Nanobody design against a DUF4468 domain-containing protein

The target is a DUF4468 domain-containing protein, with the sequence: MKRLLTFTLLVFLSLFAFAQQKPEPFGLKLGISTKEETMNVIAKEGGRVVDSGYKVIKGDVVNPNVEGVVVRRLPVDNLVSATFWFFKGKLYKIEYLFPLSMEKEEFYMVYEQLKKKYGNPRRYVRPYLADGIAEWNFGDVRMSLIAPWVSRSMYLIYEHTPTAREVERSDQEVFDKETAKPKRGL

The starting nanobody, numbered sequentially like the target rather than by an antibody scheme: DVQLVESGGGSVQAGGSLRLSCAASGRTSDLNAMAWFRQAPGKEREFVVAIKRIGGSTSYADSVKGRFTISVDNAKDTVYLQMNSLKPEDTAVYYCAASQSFLLEAEDFAYWGLGTQVTVSS

Backbone model:
């Protein structure tokens, strides 16, 4: 009885430790939320769109499947701006921009908040004579805090990794189609 | 984790043309802006031109507008600077820079190349 109960409890605790909940900024689900839903959330939270457009592939050629929307005034402490990226109308990437001092205190402040909420990162490099990096994986979502050594800005990036791979393929398809307009095999 | 390598610098007579290239490698998928800056001897580094990954937006310094053209090949992660009607005042080391933001101040660019020399003779 005692050994069986202990084994069951350890397995149960291990399952909970591996089942970390994915980050959902403002309730948005990477790889699931639509552009319409995302824009409604932005408006509800008091955000202001300051730029938007299709992703540039080469010269004037854009990928019409990939849209970016740059937003200010979201209720995130010290946020300069947020960029929301959509593939075929679904949110797959969020990029937060924060100020970064020479002492890099902003990195440690945000890092400690993320660590408290999500646990230890898979990868951690403190910003000392090198780029600061903290990276978490939640199955199909990656969260990355990046403090470049020589920048006044740091970034918190949420990415749906399967969709990011689809975006890479879509970018390549658009590029190949544009370069193949003259017949290749003649 | 991003490296930038400039090429195409050299010497040219006033009125001539040069084309600079900047090849990016490493974690390039998160780059949202690329730019050219330049620095003449004894002067501060100055902005020349930038291009953003959204909608092909470009911003040129007034001193080069109409003479310089930036273009991008994101499939090769390469940025080009076509410099026409070159003047002696364009003599400088030209630096490629990249950022994960859409902000275009020098302080917002996290990654820098080592530069390529451009010399324009009278």
């Amino acid at each position: 009885m005692k050994r069986l109960l202990t084994f069951t409890l350890l397995v149960f605790l291990s399952l909970f430790a591996f089942a970390q909940q994915k980050p959902e900024p403002f309730g948005l689900k990477l790889g699931i939320s639509t552009k319409e839903e995302t824009m409604n959330v932005i408006a509800k939270e008091g955000g202001r769109v300051v730029d938007s457009g299709y992703k540039v592939i080469k010269g004037d050629v854009v990928n019409p499947n990939v849209e970016g929307v740059v937003v200010r005034r979201l209720p995130v402490d010290n946020l300069v701006s947020a960029t929301f990226w959509f593939f075929k109308g679904k949110l797959y990437k969020i990029e937060y921009l924060f100020p970064l001092s020479m002492e890099k205190e902003e990195f440690y402040m945000v890092y400690e908040q993320l660590k408290k909420k999500y646990g230890n990162p898979r990868r951690y490099v403190r910003p000392y004579l090198a780029d600061g990096i903290a990276e978490w994986n939640f199955g199909d979502v990656r969260m990355s805090l990046i403090a470049p050594w020589v920048s006044r800005s740091m970034y918190l990036i949420y990415e749906h990794t399967p969709t990011a791979r689809e975006v890479e393929r879509s970018d390549q398809e658009v590029f190949d189609k544009e370069t193949a307009k003259p017949k290749r095999g003649l | 984790d991003v490296q930038l390598v400039e090429s195409g610098g050299g010497s040219v007579q006033a009125g001539g043309s040069l084309r600079l290239s900047c090849a990016a490698s490493g974690r390039t998928s998160d780059l949202n802006a690329m730019a050219w800056f330049r620095q003449a001897p004894g002067k501060e580094r100055e902005f020349v031109v930038a291009i953003k990954r959204i909608g092909g937006s470009t911003s040129y310094a007034d001193s080069v507008k109409g003479r310089f053209t930036i273009s991008v090949d994101n499939a090769k992660d390469t940025v080009y600077l076509q410099m026409n009607s070159l003047k002696p005042e364009d003599t400088a080391v030209y630096y490629c820079a990249a950022s994960q933001s859409f902000l275009l101040e020098a302080e917002d660019f996290a990654y820098w190349g080592l530069g390529t020399q451009v010399t324009v003779s009278s």

All structures here are computer models, and every effect on binding is predicted from them rather than measured.

Problem 1. How does the edit D30->N, in the nanobody's CDR1, compare with the starting design? Solution. The mutant ranks worse. The edit exchanges a negative charge for a neutral amide of similar size, but neither design settles into a reliable position on the target, so no contact can explain the difference. The starting design remains the current lead.

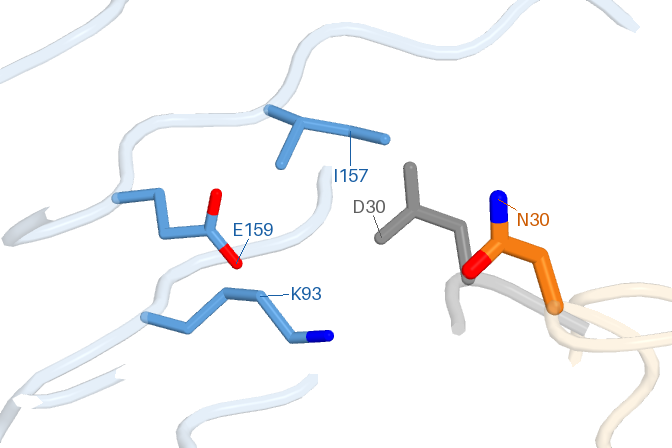
Close-up of D30->N with target K93, I157 and E159, showing the old side chain in gray, the new one in orange and target residues in blue. Dashes in these pictures mark polar contacts in a single prediction; the discussion ignores those that don't recur across predictions.

Problem 2. What does Q100->M do in CDR3? Solution. This mutant ranks far better and becomes the current lead. With Q100 the binding mode was uncertain, whereas M100 rests against target I146 and Y155. These strand residues offer an aliphatic chain and an aromatic ring, a surface that probably suits flexible, nonpolar methionine better than a polar amide.

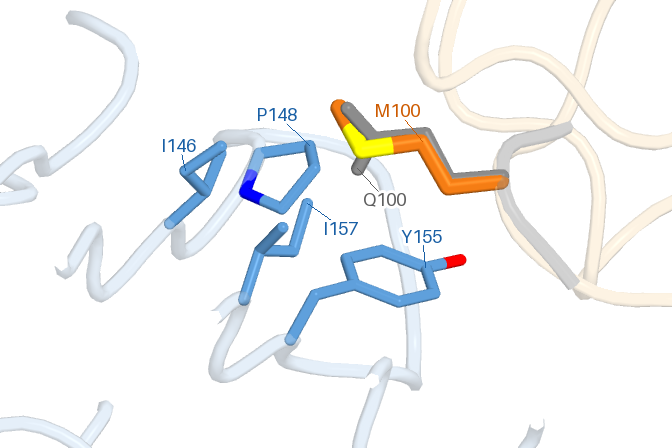
Q100->M with target I146, P148, Y155 and I157.

Problem 3. What follows from N32->H in CDR1? Solution. The edit is predicted to be very damaging and is dropped. In the current lead, N32 donates a hydrogen bond to target E95; with histidine, the nanobody has no dependable placement. Histidine can also donate hydrogen bonds, so the difficulty may be the size and geometry of its ring.

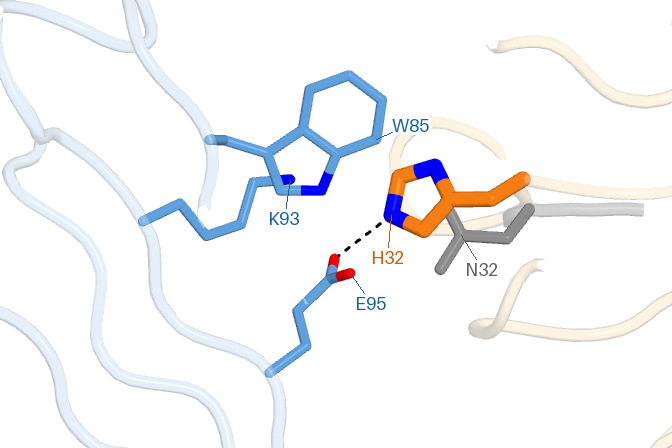
N32->H with target W85, K93 and E95.

Problem 4. How does I54->Q, in CDR2, fare? Solution. It comes out far behind in the prediction, and I54 stays. The isoleucine nestles against target S52, G53, G68 and W85, while the glutamine mutant cannot be placed with confidence. Glycines leave their backbone exposed, and together with the tryptophan ring they plausibly form a seat for a branched hydrocarbon that an amide fills poorly.

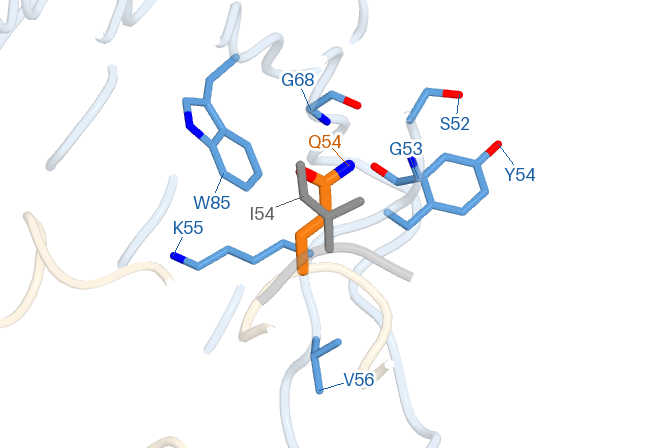
I54->Q laid onto the earlier design's pose, with target S52, G53, G68 and W85.

Problem 5. What is the effect of G56->Y in CDR2? Solution. The mutant ranks about the same, so the edit is tolerated but not adopted. Nanobody G56 only grazes target V56, whereas tyrosine reaches G59 and D60 in the same target loop. There appears to be room for a large side chain here, although the added contact brings no predicted gain.

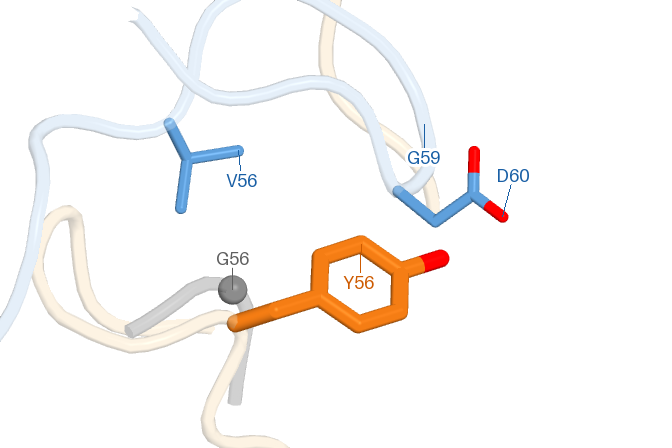
G56->Y with target V56, G59 and D60.

Problem 6. How does D30->R + R53->K + M100->W + E107->D, spanning all three CDRs, rank? Solution. It ranks far lower and is discarded. In the current lead, D30 forms a salt bridge with target K93 and touches I157, though it lies near the acidic E95 and E159. Nanobody R53 leans on target K55 and bonds backbone to backbone with V56, M100 covers I146 and Y155, and E107 lies against R152. The mutant has no clear binding mode. Arginine facing K93 or an oversized tryptophan could be responsible, but the edits cannot be judged separately.

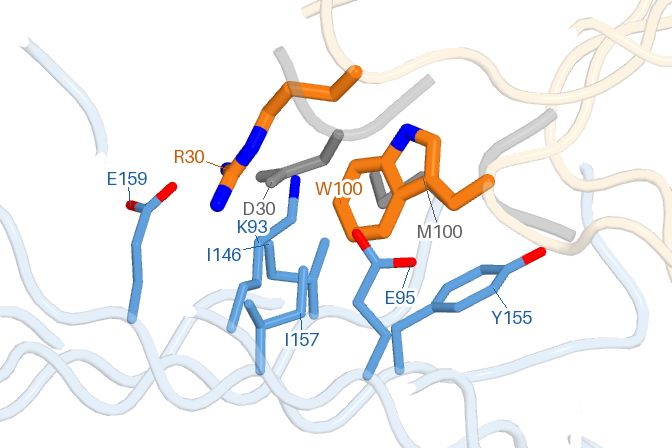
D30->R + M100->W with target K93, E95, I146, Y155, I157 and E159.

Problem 7. What happens when CDR3 takes F102->Q + E107->D + D108->E + Y111->T? Solution. The mutant is expected to be a weaker binder and is set aside. D107 adds a salt bridge with target R152, E108 turns a marginal contact into a hydrogen bond with S153, and M100 reaches target I157. However, Q102 touches only target V70, where F102 covered V70 and T83. T111 gives up the tyrosine's faint contacts with target D131, I146 and P148, and nanobody R27 leaves I146. Lost packing may outweigh the new polar bonds, though no edit is isolated.

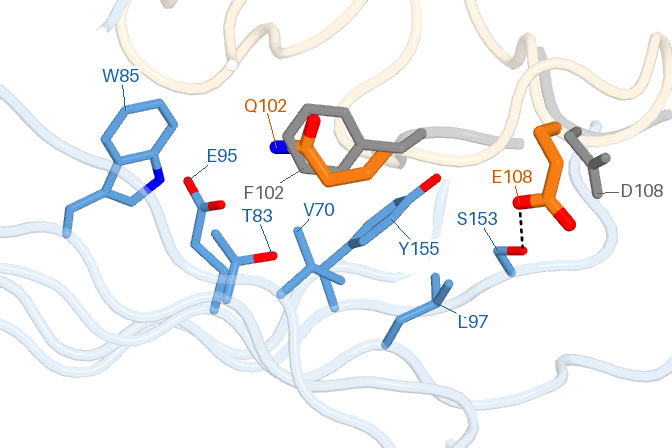
F102->Q + D108->E with target V70, T83, L97, S153 and Y155.

Problem 8. Where does K52->R + I54->S + G56->S + D108->N, in CDR2 and CDR3, stand? Solution. It falls far behind in the prediction and is not kept. Nanobody K52, G56 and D108 had only light contacts, while I54 was well seated beside target W85. No convincing arrangement emerges for the mutant. Small, polar serine at 54 is a natural suspect given the result with glutamine, but the other edits may contribute.

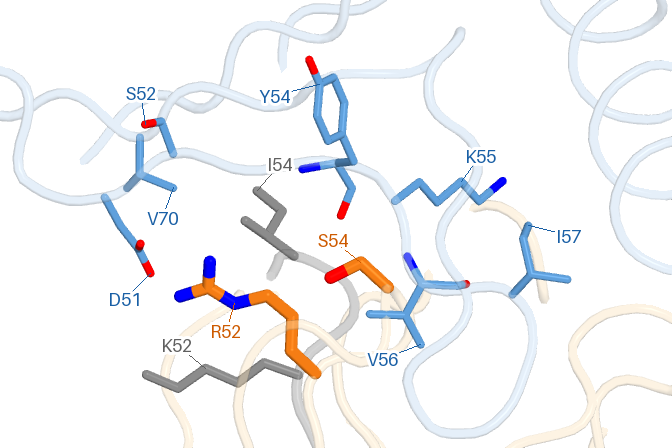
I54->S + K52->R laid onto the earlier design's pose, with target D51, S52, Y54, V56 and V70.

Problem 9. What does G55->I do in CDR2? Solution. The prediction finds it severely damaging, so glycine is retained. G55 makes a backbone-to-backbone hydrogen bond with target Y54, and the mutant's position becomes uncertain. Such a bond requires the main chains to approach closely. A side chain could obstruct that approach or disfavor a backbone shape that glycine adopts easily.

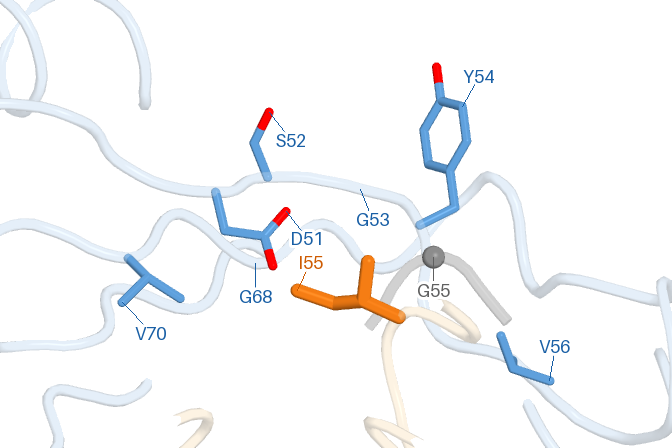
G55->I with target S52, G53, Y54 and V56.

Problem 10. How does D30->N + G56->L + S101->G + E107->H, spread over the three CDRs, compare? Solution. It ranks higher, and all four edits pass into the current lead. N30 still touches target I157, losing the salt bridge with K93 but also the repulsion from E95 and E159. L56 brushes target D60 instead of V56, and G101 only skims L97 and Y155, where serine pressed on L97. H107 keeps contact with target R152 and adds a hydrogen bond between their backbones, while nanobody D108 gains one to S153. Nanobody R27 leaves target S144 and I146 and approaches the like-charged R123. Better hydrogen bonding along CDR3 may explain the gain, but no edit can claim it, and D30->N alone ranked worse in the starting design.

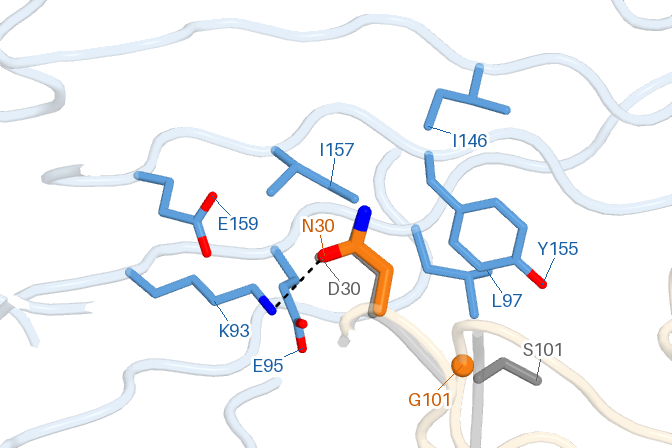
D30->N + S101->G with target K93, E95, L97, Y155, I157 and E159.

Problem 11. What is predicted for G101->V in CDR3? Solution. A much weaker binder is expected, and G101 stays. Glycine makes only slight contact with target L97 and Y155, which might suggest space to fill, yet the valine mutant finds no reliable placement. Since serine was accommodated earlier, the likely obstacle is a branched side chain that crowds the site or restricts the loop.

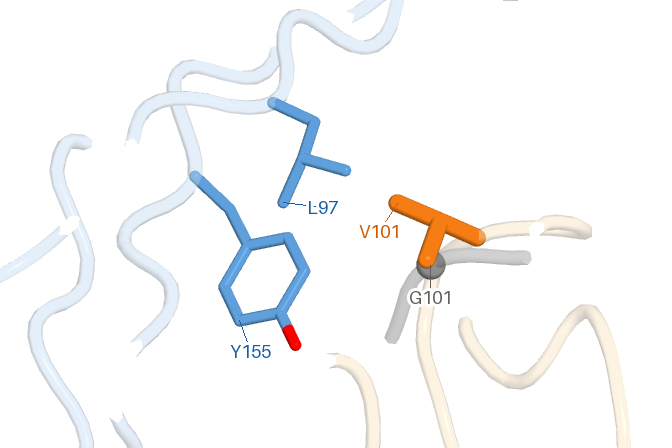
G101->V with target L97 and Y155.

Problem 12. How does M100->E, in CDR3, fare? Solution. This mutant ranks far worse and is rejected. M100 lies against target I146, P148 and Y155, and with glutamate the binding mode is no longer well defined. Burying a carboxylate against these largely nonpolar residues would strip away its water with little compensation. That reading also fits the poor showing of the original glutamine.

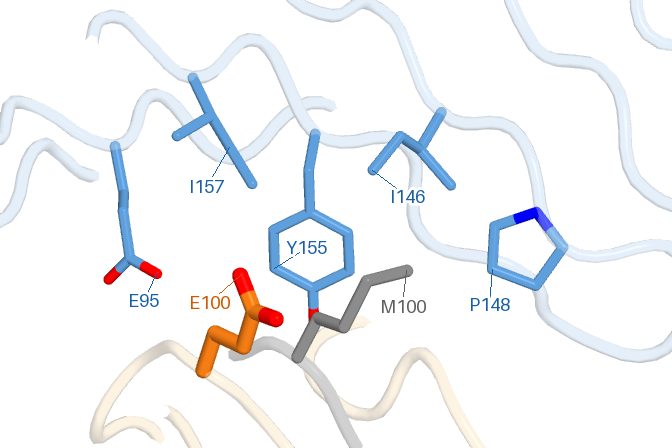
M100->E with target E95, I146, P148, Y155 and I157.

Problem 13. What comes of N32->H + R53->L + G55->Q + S99->K, across the three CDRs? Solution. The combination is predicted to be highly damaging and is dropped. The original residues hydrogen bond to target E95, V56, Y54 and Y155, respectively, and the mutant cannot be positioned with any certainty. N32->H already ranked far worse alone, as did another replacement of G55, so this result says little about L53 or K99.

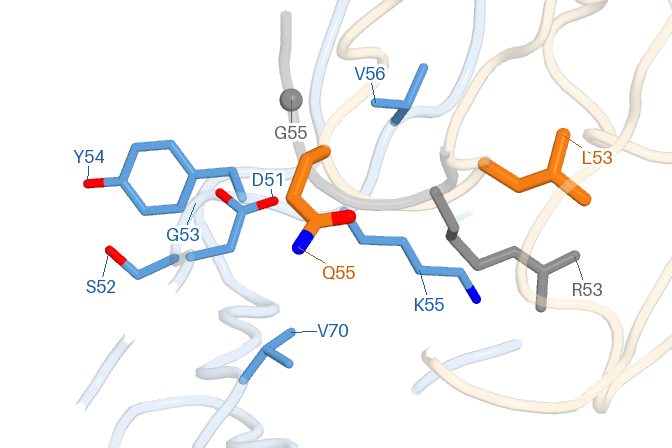
G55->Q + R53->L laid onto the earlier design's pose, with target G53, Y54, K55 and V56.

Problem 14. What is the effect of R27->K in CDR1? Solution. The mutant ranks much lower, so R27 is kept. Both side chains are positive and both sit near the like-charged target R123, so the contacts do not explain the drop. Preserving charge does not guarantee that an edit is harmless.

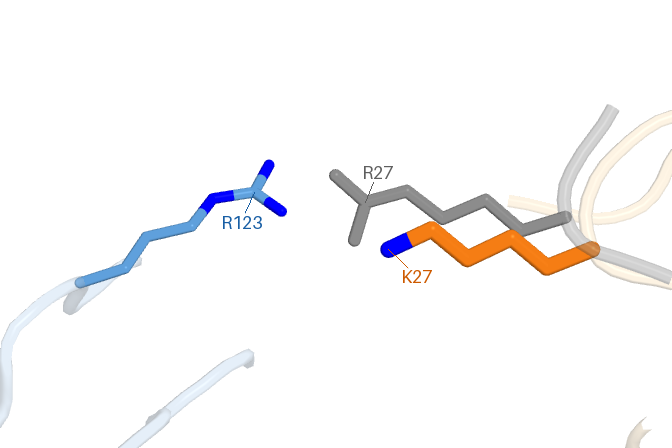
R27->K with target R123.

Problem 15. How does R53->F, in CDR2, compare? Solution. It comes out ahead in the prediction and becomes the current lead. R53 lay against target K55, placing positive charges together. F53 removes that pairing, keeps the backbone hydrogen bond with target V56 and lays its ring against the valine. The framework also joins in: nanobody V72 touches target K58 and A75 bonds backbone to backbone with I57, although K76 now lies near the like-charged K55. Trading repulsion for nonpolar contact probably helps this target loop settle against the nanobody.

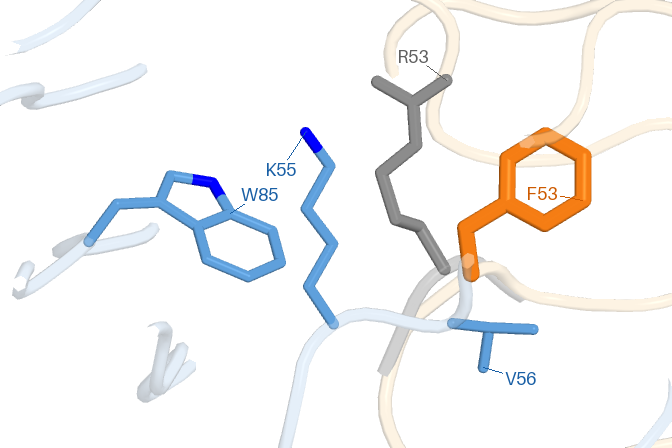
R53->F with target K55, V56 and W85.

Problem 16. What happens with M100->F + G101->I + D108->Y + F109->T in CDR3? Solution. The mutant ranks far worse and is not adopted. F100 retains contact with target I146 and Y155, and I101 presses on L97 and Y155. Y108 exchanges the aspartate's hydrogen bonds with target S151 and S153 for contact with V80 and L97 and a backbone hydrogen bond with Y155. T109 forms a backbone hydrogen bond with target S151, which F109 scarcely reached. But the nanobody shifts, losing the F53 packing on target V56 and the framework contacts with I57 and K58. Added bulk in CDR3 may be levering the other side of the interface away, though the responsible edit is unknown.

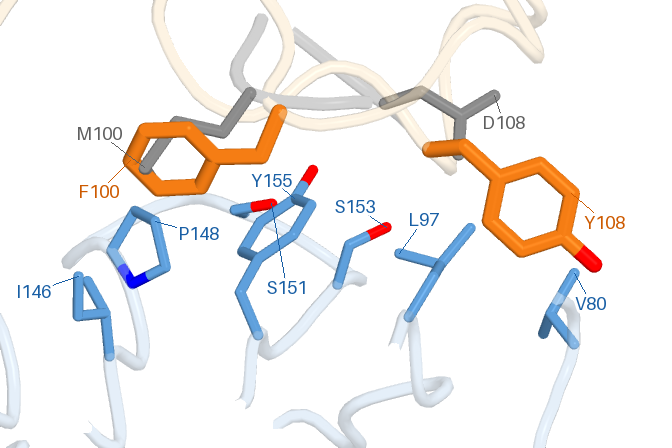
D108->Y + M100->F with target V80, L97, I146, S151, S153 and Y155.

Problem 17. How does S99->L + M100->K + F109->W + A110->L, all in CDR3, rank? Solution. It is expected to bind much more weakly and is discarded. In the current lead, S99 hydrogen bonds to target Y155, M100 covers I146 and Y155, F109 grazes V150 and S151, and A110 sits against P148. The mutant has no trustworthy placement. Losing a hydroxyl, putting a charge on a nonpolar patch and enlarging side chains could each contribute.

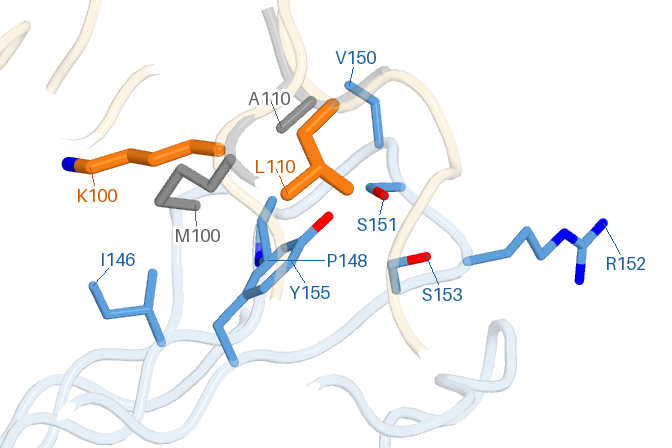
A110->L + M100->K laid onto the earlier design's pose, with target I146, P148, V150, S151 and Y155.

The best design overall is the mutant from Problem 15, carrying D30->N + R53->F + G56->L + Q100->M + S101->G + E107->H. It ranks far better than the starting design, and its interface is predicted with confidence.

Its sequence is: DVQLVESGGGSVQAGGSLRLSCAASGRTSNLNAMAWFRQAPGKEREFVVAIKFIGLSTSYADSVKGRFTISVDNAKDTVYLQMNSLKPEDTAVYYCAASMGFLLEAHDFAYWGLGTQVTVSS

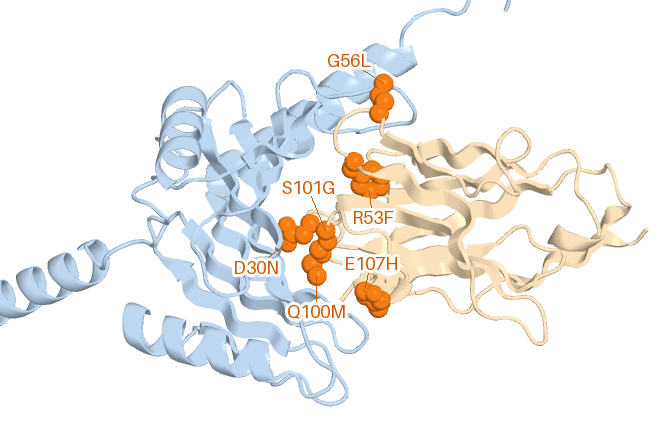
The whole final complex, with the target in pale blue, the nanobody in pale orange and the side chains that differ from the start as orange spheres.

For this target, the predictions favor nonpolar anchors supported by closely fitted hydrogen bonds. In CDR3, they favor flexible, hydrophobic M100 on target I146 and Y155, with tiny G101 beside it. In CDR2, they favor branched I54 by target W85, aromatic F53 against V56, and G55 for backbone pairing with Y54, while nanobody position 56 accepts larger side chains. In CDR1, they favor the small amide of N32 facing target E95, and arginine at 27, which in the final model forms a salt bridge with target E135.

Other positions have less direct support, having changed only in combinations or, for N30, with mixed results. In the final model, nanobody N30 hydrogen bonds to target K93, S99 to Y155, and H107 and D108 to the S151 to S153 stretch, while F102 covers target V70 and T83.

The predictions argue against polar or charged replacements at nanobody positions 54 and 100, a positive charge at 53 beside target K55, histidine at 32, lysine at 27, and branched side chains at 55 or 101. They also disfavor adding several bulky residues to CDR3 at once, since new local contacts can come at the cost of those across the interface.